# Designing a minibinder for a Campylobacterota serine hydrolase

The target is a serine hydrolase family protein from Campylobacterota.

Target sequence: MKKVLIVHGWGGSDYPHWQSWLAGEIAKDYGCVYFLKFSDVDNPTKATWSKELLNAMDDFNPDIVICHSVANTLWFHLANEQKLKKVQKLFLVAPPSMDTHIKELNEFFPCKSPTELYAQDAILVGSSNDPYMDESELLRLQAELGIEMKLLQNAGHINADSNFGKWEWLLSEVKISYKI

Starting binder: MDEEERDEFFENFIQLLHKLGLSGVLSGLSDLPIEDFSAIANVSPKNPEESREKIEAFLEKYRDVFEERRRR

Every structure and binding outcome here is computed, not measured.

## Step 1

Problem: The starting binder has no reliably modelled position on the target, so its contacts are unknown. What does Q15K/S27P/S30I, in helices 1 and 2, do?

Solution: Predicted affinity falls. Placement stays uncertain, so no contact explains the loss.

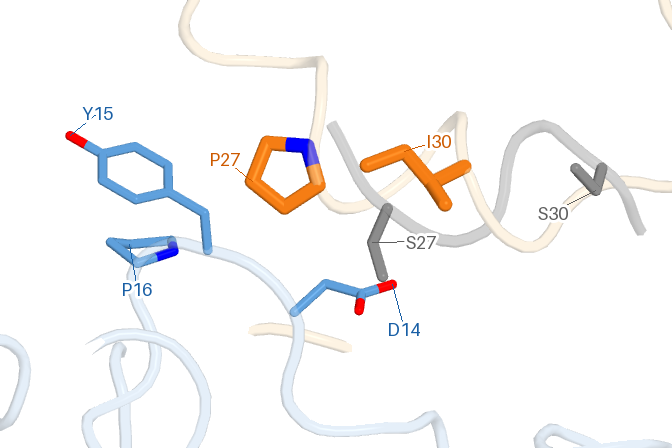
S27P/S30I near target D14, Y15 and P16, with the old binder overlaid on the new pose (old side chains gray, new ones orange, target residues blue). Each close-up shows one of several predicted models, with close polar atoms joined by dashes; a bond that most other predictions lack is treated as absent in the text.

## Step 2

Problem: Q15R/L29D/P48A/V65K adds charges to helices 1, 2 and 4 of the starting binder. How does it compare?

Solution: It ranks worse, again without a dependable interface to interpret.

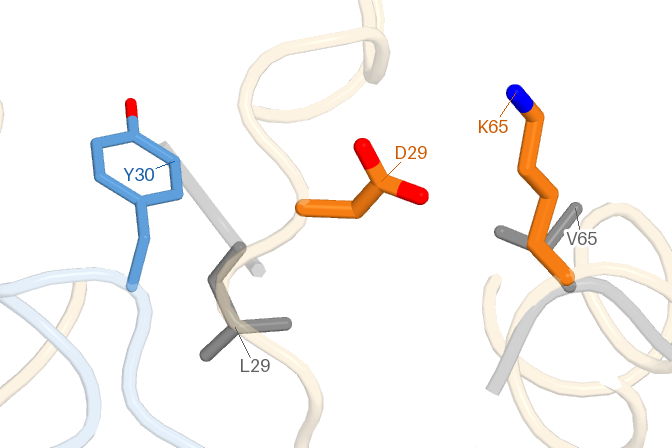
L29D/V65K near target Y30, with the old binder overlaid on the new pose.

## Step 3

Problem: What follows from I14S/L26W/S27P, which shrinks a helix 1 side chain and puts tryptophan and proline in helix 2?

Solution: Predicted binding is reduced, and where the binder sits remains unresolved.

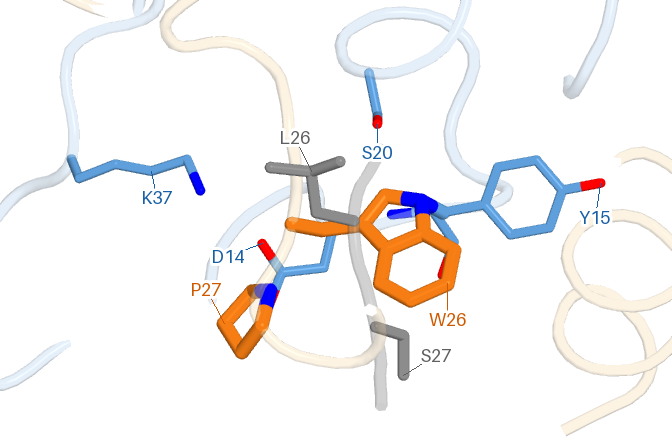
L26W/S27P near target D14, Y15, S20 and K37, with the old binder overlaid on the new pose.

## Step 4

Problem: F10A/L26M/L29M removes an aromatic ring from helix 1 and makes two helix 2 side chains more flexible. What happens?

Solution: This is a poorer predicted binder, with no trustworthy contacts to show why.

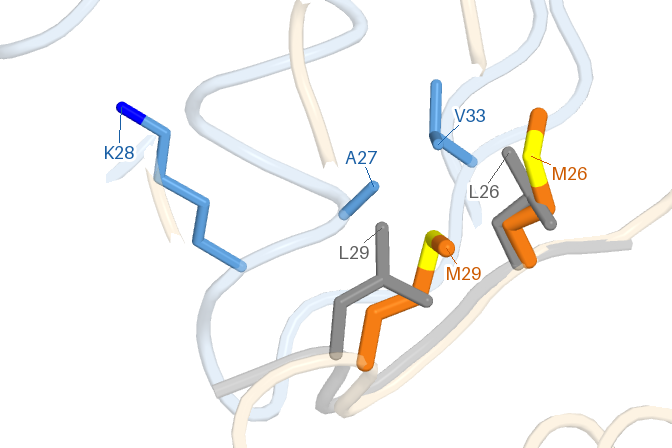
L26M/L29M with target A27, K28 and V33.

## Step 5

Problem: How does H18E/G28N/S30D/R69A, which makes helices 1, 2 and 4 more negative, fare?

Solution: It brings a predicted loss and no settled placement. The starting binder is still the running best.

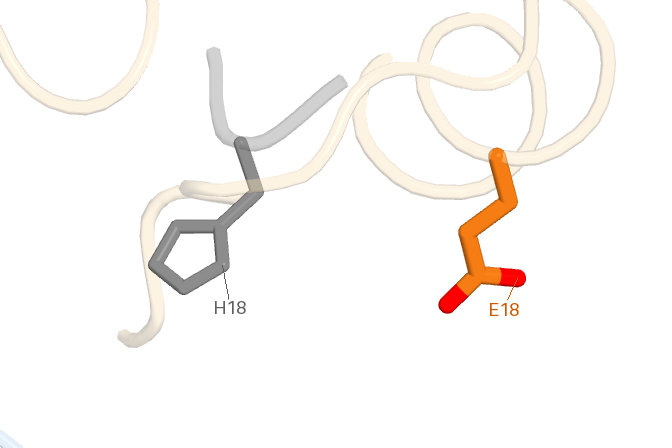
H18E, with the old binder overlaid on the new pose and no target residue near enough to draw.

## Step 6

Problem: F10I/H18I/G24K/I34V places two isoleucines in helix 1, a lysine in helix 2 and a valine in helix 3. What is the effect?

Solution: Predicted affinity rises sharply, making this the running best. An interface now emerges. Binder I18 rests against target D14, S20 and F35, and its backbone hydrogen-bonds to target K37. Binder K24 lies against target Y34, binder I10 grazes target K28, and binder V34 makes no lasting contact.

Isoleucine and the carbon stem of lysine plausibly suit the target's aromatic rings, but this step cannot credit any one substitution. All four carry forward.

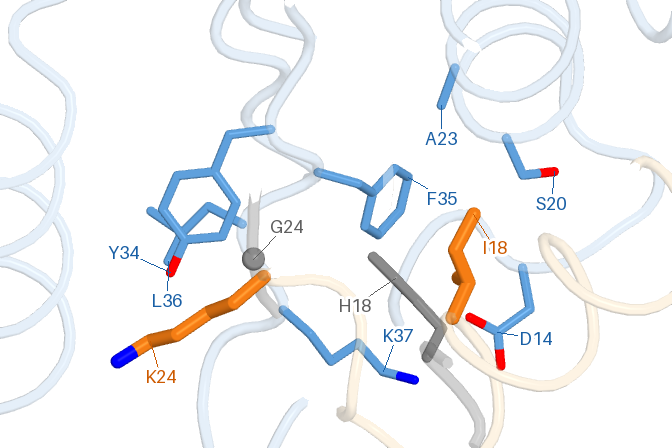
H18I/G24K with target D14, S20, Y34, F35 and K37.

## Step 7

Problem: Binder I14, in helix 1, sits against target G24. What does trimming it by one carbon, I14V, do?

Solution: Predicted binding is improved, and I14V joins the running best. The valine meets both A23 and G24 of the target. Binder D7 and I10 now settle against target K28, whose backbone gains a hydrogen bond from binder S30. Alanine and glycine make a flat patch on the target helix, and a shorter side chain probably allows a closer approach.

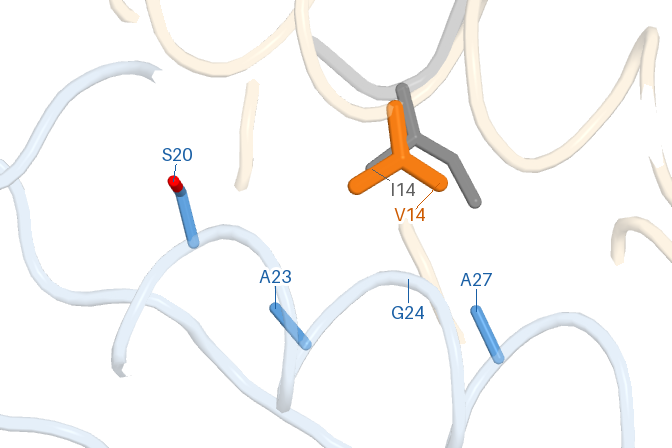
I14V with target S20, A23, G24 and A27.

## Step 8

Problem: Binder S30, in helix 2, hydrogen-bonds to the backbone of target A27 and K28 and touches target Y30. How does S30I compare?

Solution: It ranks worse and is dropped. Isoleucine keeps the tyrosine contact but has no hydroxyl for those bonds. Binder E11, Q15 and S27 also lose interactions, suggesting that the added bulk shifts the binder.

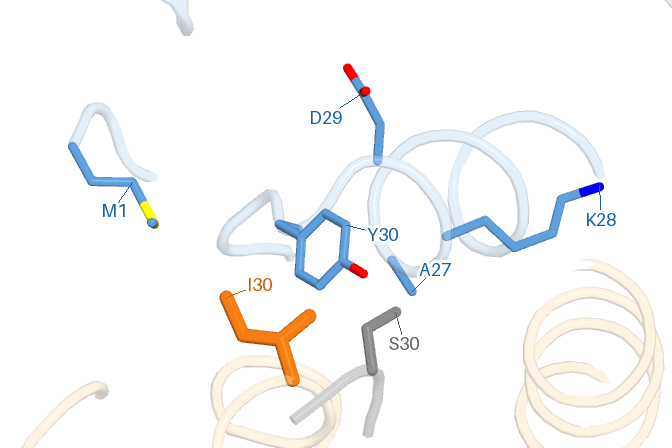
S30I with target A27, K28 and Y30.

## Step 9

Problem: Binder R69, in helix 4, hydrogen-bonds to the backbone of target Y30. What comes of R69I?

Solution: Predicted binding is essentially unchanged, and the running best keeps arginine. Isoleucine loses the bond and only brushes target C32, so that bond apparently contributes little.

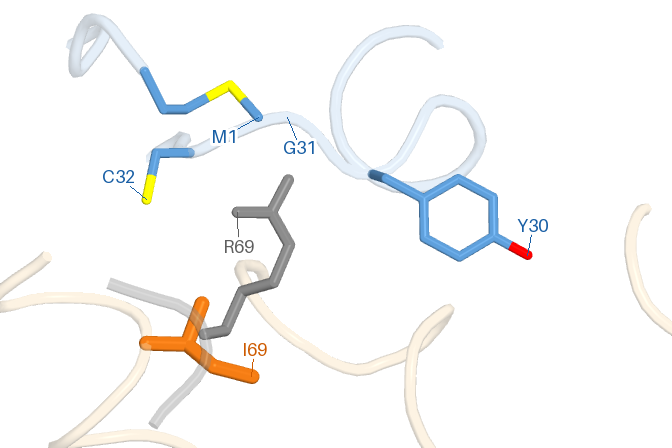
R69I with target Y30, G31 and C32.

## Step 10

Problem: Binder I18, in helix 1, contacts target D14, S20 and F35, with a backbone bond to target K37. What does the similarly sized but polar I18N do?

Solution: Predicted affinity falls steeply, so I18 stays. The binder can no longer be placed reliably. An amide is costly to bury, and this site likely needs nonpolar packing against target F35.

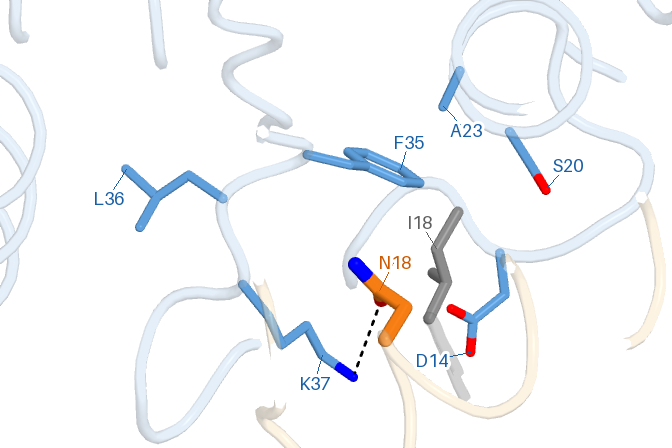
I18N with target D14, S20, F35 and K37.

## Step 11

Problem: Binder Q15, in helix 1, touches target Y15 and hydrogen-bonds to the side chain and backbone of target S20. In helix 2, binder L26 contacts target V33 and binder D31 grazes target Y30. How does Q15K/L26Y/D31E fare?

Solution: The predicted loss is large, and nothing is kept. Binder K15 retains only target Y15, binder Y26 bonds backbone to backbone with target V33, and binder E31 has no regular partner. Binder S27, S30 and R69 each lose a hydrogen bond, although R70 gains one.

Glutamine both donates and accepts hydrogen bonds, whereas lysine only donates. That may explain the loss of target S20, but the bulkier Y26 could also harm the fit.

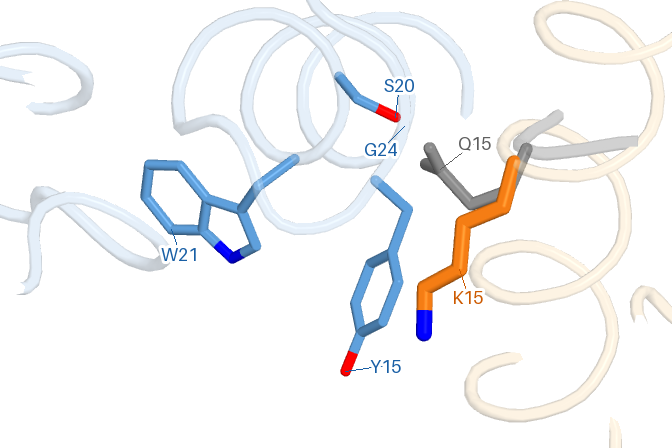
Q15K with target Y15, S20 and W21.

## Step 12

Problem: Binder R6, in helix 1, lightly touches target K28 and Y30. What happens with R6L?

Solution: The variant is a poorer predicted binder, so R6 stays. Leucine makes no persistent contact, and the interface rearranges: binder L26 trades target V33 for A27, binder S23 and S27 lose contacts with a target strand, and binder K19 and V25 gain others. Arginine may help orient the binder, though its faint contacts hardly explain the result.

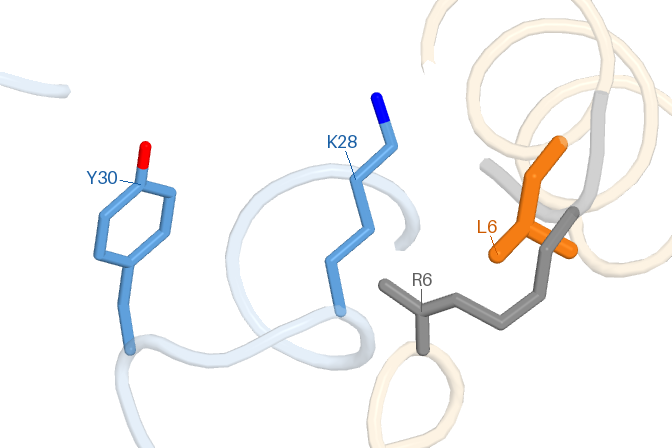
R6L with target K28 and Y30.

## Step 13

Problem: In helix 1, binder R6 skims target K28 and Y30, binder E11 forms a salt bridge with target K28 near the like-charged target E25, and binder I18 covers the patch around target F35. What does R6D/E11D/I18V do?

Solution: It ranks far worse and is discarded, with no dependable placement left. Shorter side chains may fail to reach target K28 and F35, but their effects cannot be separated from the charge reversal at binder position 6.

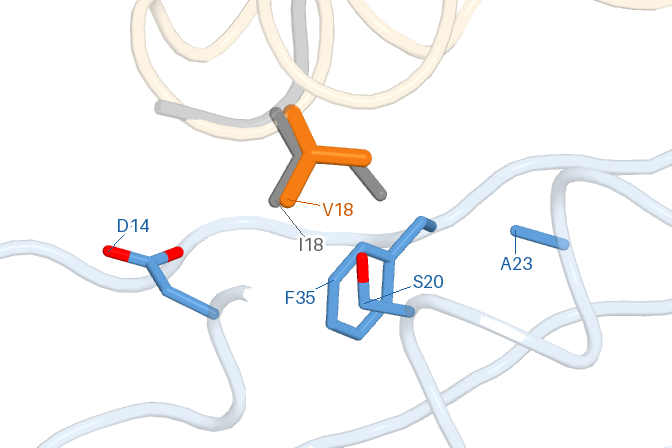
I18V with target D14, S20, A23 and F35.

## Step 14

Problem: Binder I10 leans on target K28, and binder Q15 bonds to target S20. Binder D31 brushes target Y30, while binder R70, in helix 4, just reaches target K3, D59 and F60. What follows from I10L/Q15Y/D31P/R70Y?

Solution: Predicted binding is greatly reduced, and the running best stands. The binding position becomes uncertain. Losing the glutamine's bonds would fit step 11, though neither step isolates that change.

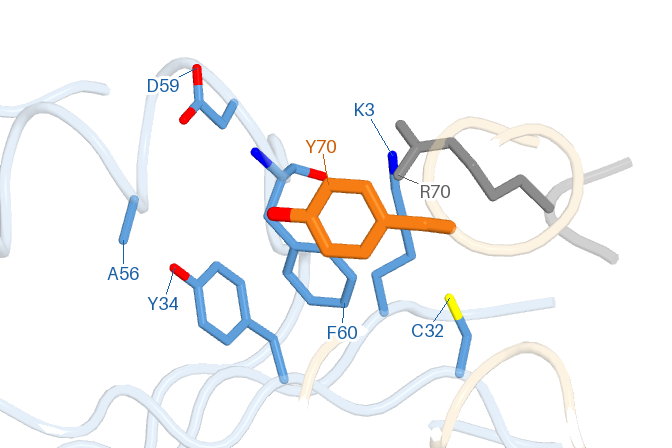
R70Y near target K3, Y34, D59 and F60, with the variant overlaid on the earlier design's pose.

## Step 15

Problem: In helix 2, binder S27 touches target C32 and bonds to the backbone of target V33, while binder D31 grazes target Y30. Binder F66, in helix 4, has no lasting target contact. How does S27P/D31E/F66L compare?

Solution: It yields a predicted gain, and all three substitutions are kept. Binder P27 nestles against target V33, Y34 and F60, while binder E31 and L66 make no consistent target contact. Binder E3 gains a hydrogen bond to target Y30, and binder R70 rests against target D59. Binder K24 loses its salt bridge to that aspartate, and binder S30 loses both bonds to the target backbone.

The proline ring plausibly suits this hydrophobic patch. However, S27P is never tested alone, and it also appears in the losses of steps 1 and 3, so context may matter.

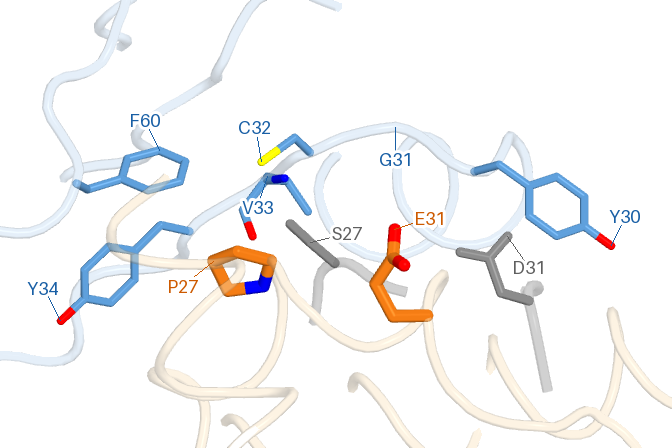
S27P/D31E with target Y30, C32, V33, Y34 and F60.

## What this target wants

The best design overall comes from step 15. It carries F10I/I14V/H18I/G24K/S27P/D31E/I34V/F66L and ranks far better than the start, with a confidently predicted interface.

Final binder: MDEEERDEFIENFVQLLIKLGLSKVLPGLSELPVEDFSAIANVSPKNPEESREKIEAFLEKYRDVLEERRRR

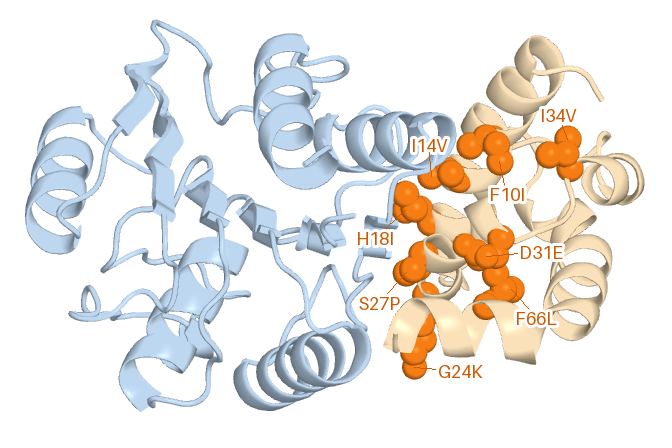
The final complex, with the target pale blue, the binder pale orange and side chains that differ from the start as orange spheres.

The predictions favor closely fitted nonpolar side chains on binder helix 1, most clearly isoleucine at 18 against target F35 and valine at 14 against target A23 and G24. With less direct support, they favor glutamine at 15 for bonding to target S20, and isoleucine at 10 and glutamate at 11 around target K28.

On helix 2, the favored binder sets K24, L26 and P27 against the patch formed by target V33, Y34 and F60. It keeps serine at 30, where small size may matter more than hydrogen bonding. On helix 4, binder R70 and R71 form modelled salt bridges with target D59.

The predictions argue against a polar residue such as asparagine at binder position 18, extra bulk at 14 or 30, and replacing R6 or, more tentatively, Q15.